How can a small binder grip a surface where acidic side chains sit beside exposed hydrophobic patches and open stretches of backbone? That is the problem at this site on a YugN-like family protein from Bacillaceae, and the binder is a nanobody. All structures and binding effects described here are computed, and none is measured.

Target sequence: MRPIPDTSIVGKEGTYGDLSEVFSRFQFHLGGNWDYDHGSFDRILAEDGEATVYLRVPFDVMEGELDAPEAKVVFGTPYVIKHVAQADTTLNEEGLDSGLLNQFQKPADPDAPLDAKWVEEGRRVVEEVARTLQ

Starting nanobody: EVQLQASGGGLVQPGGSLRLSCAASGITTDEYNMSWYRQAPGKQREVVATILGNDITAYQDSVEGRFTISRDMAKNTVYLQMNSLKPEDTAVYFCNARELFHISKSYWGQGTQVTVSS

Co-folded model of the target and the binder:
């Protein structure tokens, strides 16, 4: 994985219901490894041969519980992660979600090398979302 | 090994103050999202305050303006200053460290009891 530092989304707050609606317009979804007090919005950035590059925007719950729409959340630092498609693992350890098809993919090494261009593409997408939240 | 040592709880009258400390070893507190949680009897553990790796803070609405979370890097310690305490603040308080880029991984300290009674 690679961090996307210096985005304006860090520390922004909102309700899960409003934020989920906004993020869905940018092709994000709630990542599969959420719990009552934390989660992430995830989307695909790119497919690169057998690998998929994901953009993850993590958050903590400050009031209420996920997945109630009135839950209040605060965003942390976004990051990109690479997944390598394989035939032997049904669950994603990192909670990256692309539906039932990902149940049959082996989780990628979170530390696998990532091209710096995906950090910049991820930044562009995150800043677009952040502008909409203003 | 990661250890979070929470301390500073006690019995206090309404309107009083306490300062909780979370001394960390095995991690550096600015590489984690550090949080205080509390759990009242029969209730689910809830977040009270969070300090992000870049020192941005966030609070549960019921404590904002009364509680302050802070970080002392020289001591590798996170504090929760609790002012204007109310009976509703009575709970066991826990320190939590969440990995910035592996959000399903966190570490918990032992609880410290805070009791606010008239």
């Amino acid at each position: 994985m690679r961090p996307i530092p210096d985005t304006s989304i860090v520390g922004k707050e909102g309700t899960y219901g409003d934020l989920s609606e906004v993020f869905s317009r940018f092709q994000f979804h709630l990542g599969g490894n959420w719990d009552y007090d934390h989660g992430s919005f995830d989307r695909i950035l790119a497919e690169d041969g057998e690998a998929t590059v994901y953009l993850r925007v993590p958050f903590d719950v400050m009031e209420g519980e996920l997945d109630a729409p009135e839950a209040k959340v605060v965003f942390g630092t976004p990051y990109v992660i690479k997944h390598v498609a394989q035939a032997d693992t049904t669950l994603n350890e990192e909670g990256l979600d692309s539906g039932l098809l990902n149940q049959f993919q082996k989780p990628a090494d979170p530390d696998a090398p990532l091209d710096a261009k995906w950090v910049e593409e991820g930044r562009r997408v995150v800043e677009e979302v952040a502008r909409t939240l203003q | 090994e990661v250890q979070l040592q929470a301390s500073g709880g006690g019995l206090v009258q309404p309107g009083g103050s306490l300062r909780l400390s979370c001394a960390a070893s095995g991690i550096t507190t600015d590489e984690y999202n550090m949080s205080w949680y509390r759990q009242a009897p029969g209730k689910q553990r809830e977040v009270v305050a969070t300090i992000l790796g870049n020192d941005i803070t966030a609070y549960q609405d019921s404590v904002e303006g009364r509680f302050t979370i802070s970080r002392d890097m020289a001591k590798n310690t996170v504090y929760l200053q609790m002012n204007s305490l109310k009976p509703e603040d009575t709970a066991v308080y826990f320190c939590n460290a969440r990995e910035l880029f592996h959000i399903s991984k966190s570490y918990w300290g032992q609880g410290t009891q805070v009791t606010v009674s008239s």

Numbering runs sequentially along each chain, without an antibody scheme. Every swap is in the binder, and each candidate is built from and compared with the baseline, the best design so far.

In the starting model, the binder's CDR3 loop sets R98 against target D37 and D60, F101 against target M1, P3, T77 and Y79, and I103 along target H38, G39 and S40. CDR2 covers target V10, G11, M62 and V74.

Does F101→L with H102→N improve binding? No, predicted binding is far worse. The model cannot place this candidate reliably, so its contacts are unknown. The swaps remove the ring lying against target M1, P3, T77 and Y79 and the histidine that hydrogen-bonds to target E94. Either could matter.

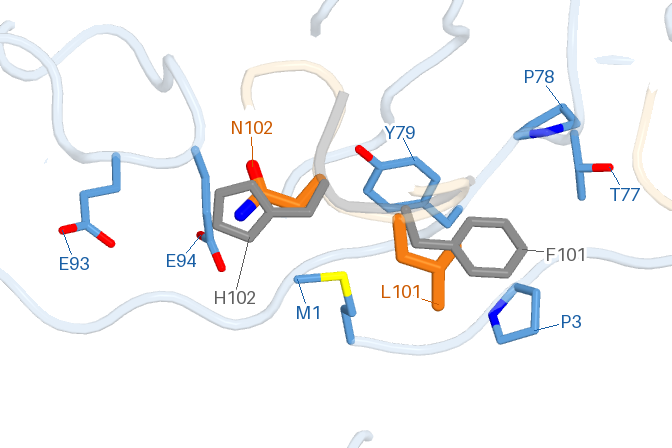
F101→L and H102→N near target M1, P3, Y79 and E94, with old side chains gray, new ones orange and target residues blue. Dashes in these pictures mark polar contacts in a single prediction; some don't hold up in repeat predictions, and the text doesn't count them.

After S35→Y, L100→I and F101→L, does binding go down? Yes, it is predicted to drop sharply. Binder S35 has no steady contact and L100 only grazes target P58 and Y79, so F101 has the most direct packing to lose. Added bulk at 35 or branching at 100 might also disturb CDR3, but no dependable complex emerges to tell.

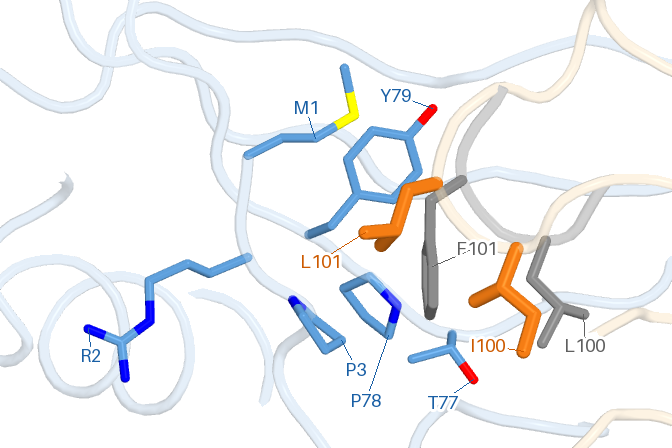
F101→L and L100→I near target M1, P3, T77 and Y79.

Were the binder to carry N33→V, F101→M and I103→H, how would it fare? Likely far worse than the baseline. Its placement becomes uncertain. Binder N33 only brushes target D60, whereas both CDR3 swaps alter close packing: flexible methionine replaces a rigid ring, and polar histidine replaces the isoleucine lying along target H38 to S40.

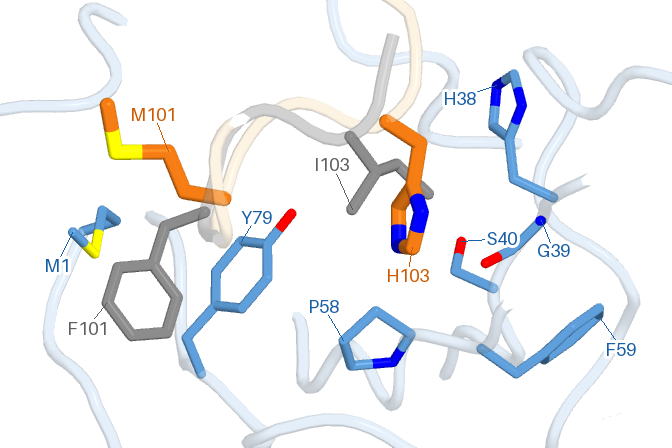
F101→M and I103→H, overlaid on the baseline's pose, near target M1, H38, S40, P58 and Y79.

Does R98→Y with F101→W strengthen binding? No, it is predicted to weaken it greatly. Neutral tyrosine cannot reproduce the arginine's salt bridges to target D37 and D60, and tryptophan may be too large for the space beside target Y79. Both explanations are inferences, since the candidate finds no convincing position.

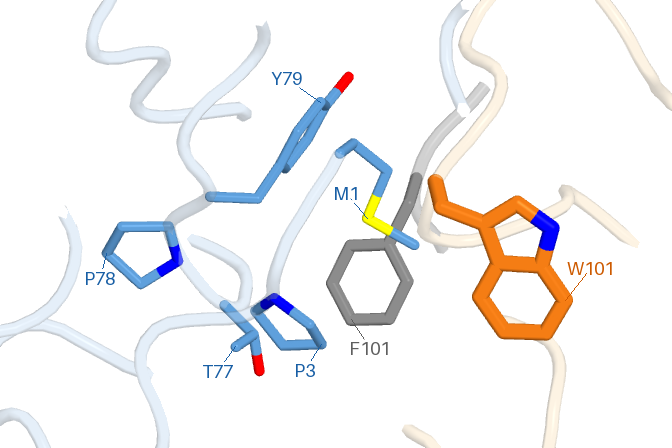
F101→W, overlaid on the baseline's pose, near target M1, P3, T77 and Y79.

With F101→L, S104→D and K105→V, does binding fall? Yes, predicted binding falls. Binder L101 keeps the backbone hydrogen bond to target Y79 and still meets M1, P3 and Y79, but loses T77, suggesting that leucine fills this patch less fully. Binder D104 only skims target N33 and H38, and position 105 has no steady contact either way. Elsewhere, binder H102 trades packing against target E94 for M1, and binder I56 loses target G11.

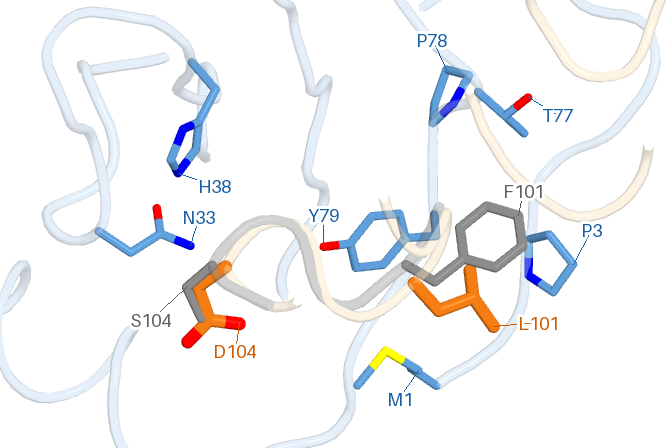
F101→L and S104→D near target M1, N33, H38, T77 and Y79.

How would a candidate with E31→D, H102→N and S104→D fare? Likely better, and it becomes the baseline. Binder N102 gives up the hydrogen bond and packing with target E94 and merely grazes Y79, so that bond seems dispensable. Binder D104 now hydrogen-bonds to and rests against target N33, which serine only brushed. Position 31 still makes no steady contact, and binder I103 loses target P58. The new bond may help, but no swap is isolated.

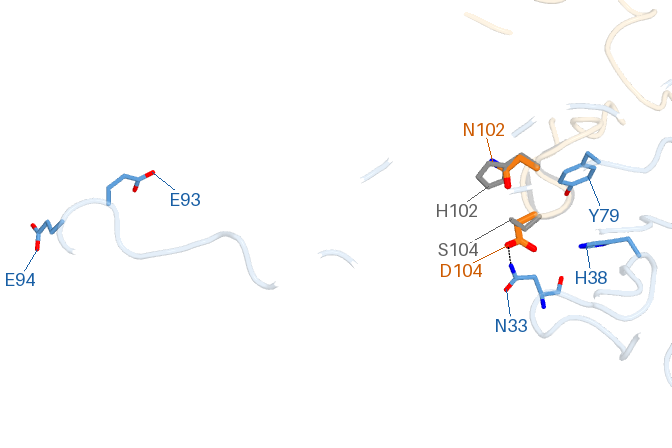
H102→N and S104→D near target N33, H38, Y79 and E94.

Does G53→S with D104→S improve on this new baseline? Yes, predicted binding improves, and both swaps carry forward. The restored S104 keeps the hydrogen bond to target N33 and adds one to the backbone of target E93. A neutral hydroxyl plausibly suits this acidic neighborhood better than a carboxylate. Position 53 has no steady contact before or after, though replacing glycine could stiffen CDR2. Binder N33 loses a hydrogen bond to target D60.

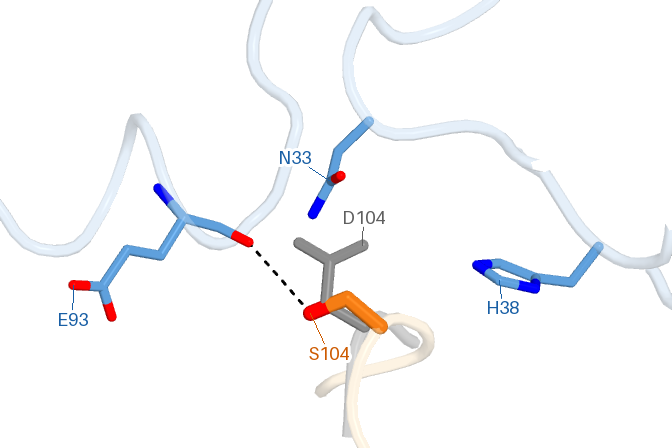
D104→S near target N33, H38 and E93.

After N33→G and N54→D, does binding weaken? Yes, greatly, according to the prediction. Binder N33 and N54 only lightly touch target D60 and V10, respectively, and the candidate has no reliable placement, so contacts do not explain the loss. Glycine might loosen CDR1, or the acidic surface might repel the added negative charge.

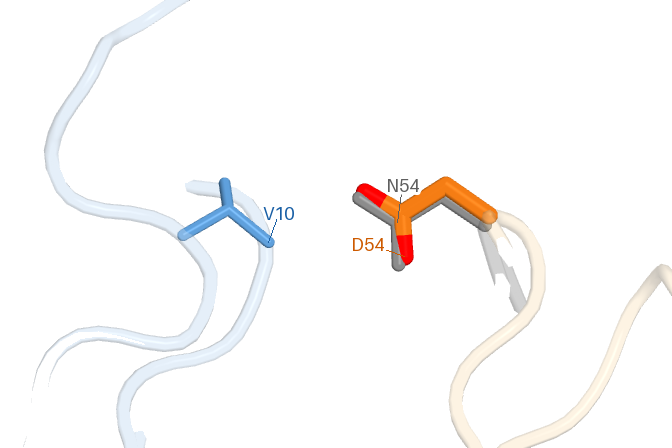
N54→D, overlaid on the baseline's pose, near target V10.

Were the binder to carry I56→F and L100→P, how would it compare? Likely far worse than the baseline. Binder I56 rests on target V10 and G11, while the larger F56 retains only G11. Binder P100 grazes target P58 and Y79 just as leucine does, although proline could strain the loop's backbone. Either swap may be responsible.

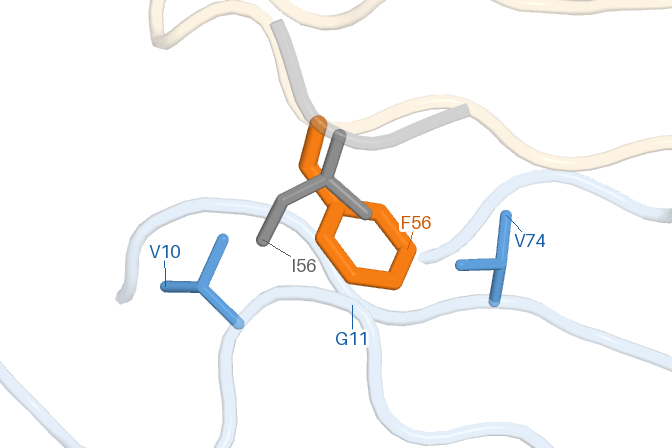
I56→F near target V10, G11 and V74.

Do A58→Y and F101→Y improve binding? No, computed binding is much worse, with no trustworthy complex. Binder A58 already sits against target M62 and V74, where a tyrosine may not fit. At 101 the ring survives, but its added hydroxyl needs both room and a polar partner, which this patch may not offer.

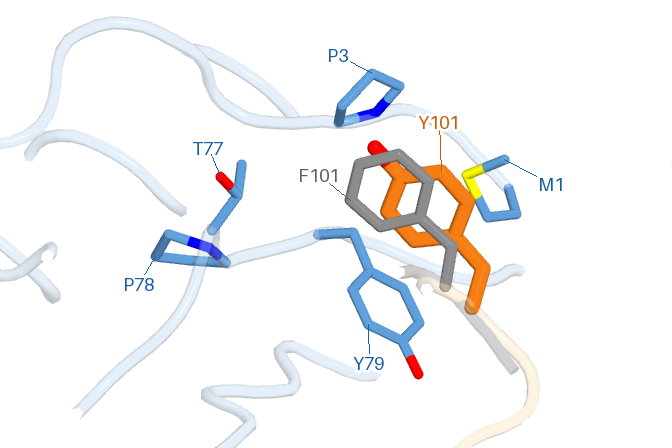
F101→Y near target M1, P3, T77 and Y79.

Does binding decline after L52→F and R98→K? Yes, a steep decline is predicted, and the binding geometry is unresolved. Lysine keeps the positive charge but lacks arginine's broad, flat end, which may be needed to span target D37 and D60. Binder L52 only skims target V10, G11, D60 and F75, yet a rigid ring could crowd them.

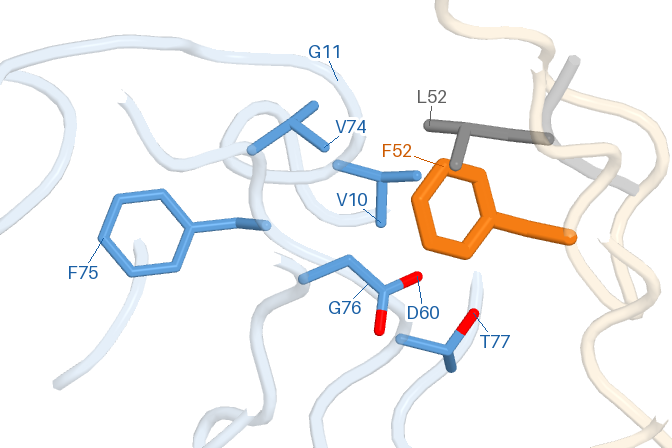
L52→F near target V10, G11, D60 and F75.

How would the binder fare with F101→L, I103→P and S104→D? Likely far below the baseline. No reliable complex forms in the model. Binder I103 lies along target H38 to S40 and makes a backbone hydrogen bond to H38. Proline, with its constrained backbone and no amide hydrogen, could disrupt that pairing. The other swaps remove the ring at 101 and the hydroxyl that reaches target E93.

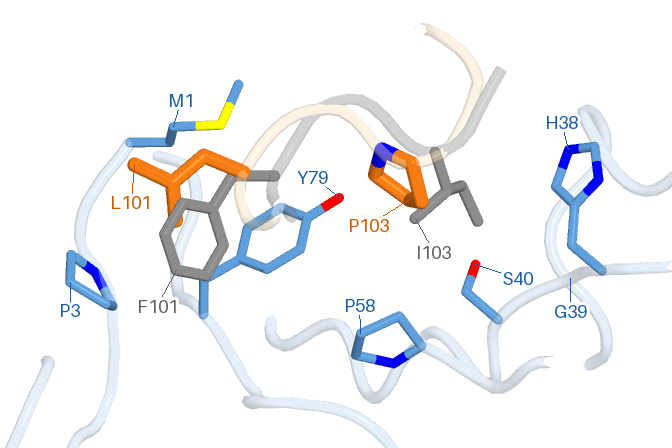
F101→L and I103→P near target M1, P3, H38, S40 and Y79.

Does N33→G with L52→M help binding? No, it is expected to make binding far worse. Binder M52 exchanges leucine's glancing contacts for packing against target V74, while binder I56 loses target G11 and G33 loses the light touch on target D60. These small changes hardly explain so large a drop. Both candidates with N33→G fare badly, which casts suspicion on glycine without isolating it.

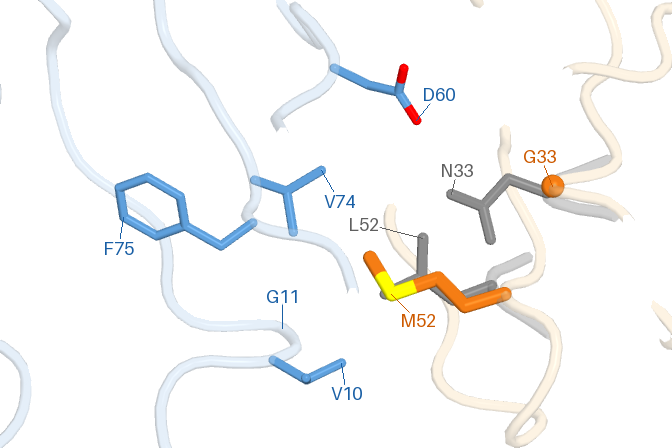
L52→M and N33→G near target V10, G11, D60 and V74.

After T50→S, N54→T and F101→L, does binding go down? Yes, modelled binding falls a long way, and the new contacts cannot be trusted. Serine removes a methyl group from binder T50, which leans on target M62, while binder N54 has only a faint contact with target V10. Trimming both 50 and 101 plausibly weakens separate hydrophobic patches at once.

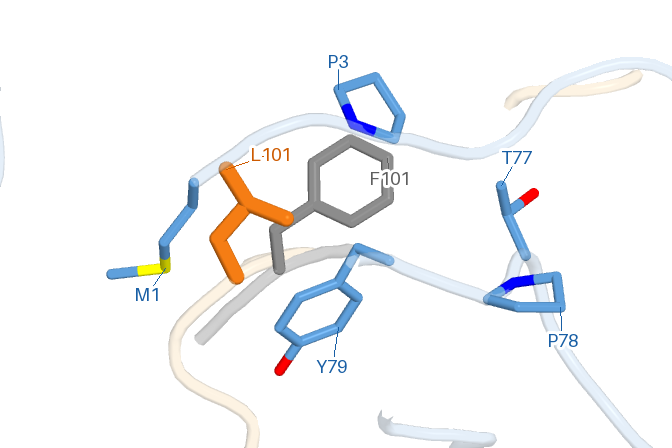
F101→L near target M1, P3, T77 and Y79.

Were the binder to carry L52→I and Y59→G, how would it fare? Likely worse than the baseline. Binder I52 gains packing against target V74, but position 59 loses its backbone hydrogen bond to target K72 and only brushes M62. The binder shifts, with its I56 losing target G11 and its D61 losing the backbone bond to target E63. Glycine may leave this stretch too flexible to stay aligned.

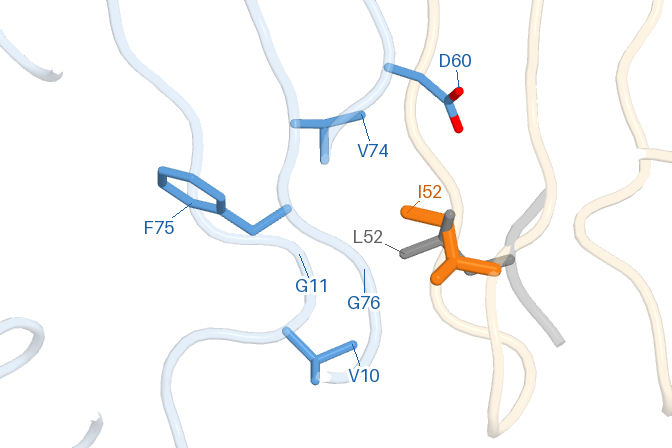
L52→I near target V10, G11, D60 and V74.

The best design overall carries E31→D, G53→S and H102→N, with position 104 back at its original serine. It is predicted to bind far better than the starting nanobody, and its interface is modelled with confidence.

Final sequence: EVQLQASGGGLVQPGGSLRLSCAASGITTDDYNMSWYRQAPGKQREVVATILSNDITAYQDSVEGRFTISRDMAKNTVYLQMNSLKPEDTAVYFCNARELFNISKSYWGQGTQVTVSS

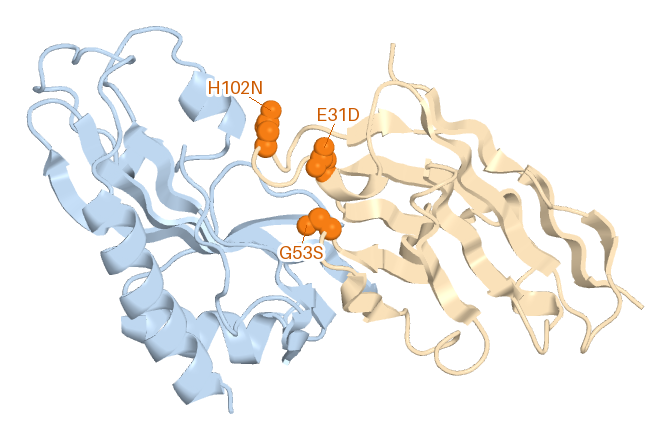
The whole final complex, with the target pale blue, the binder pale orange and the side chains that differ from the start as orange spheres.

What does this target want from a binder? In CDR3, the predictions favor arginine at 98 for target D37 and D60, phenylalanine at 101 for target M1, P3, T77 and Y79, isoleucine at 103 along target H38 to S40, and a small hydroxyl at 104 for target N33 and E93. They also favor keeping binder V47, T50 and A58 compact around target M62, and binder I56 against target V10 and G11. Polar support comes from binder Y37 at target D37, and from binder Y59 and D61 along target K72 and E63.

The predictions disfavor candidates that replace binder R98 or F101, add aromatic bulk to CDR2, or introduce glycine or proline near the interface. Because the swaps come in groups, these are patterns rather than proven individual effects. The predicted gains come from keeping the central contacts and adjusting polar residues around them.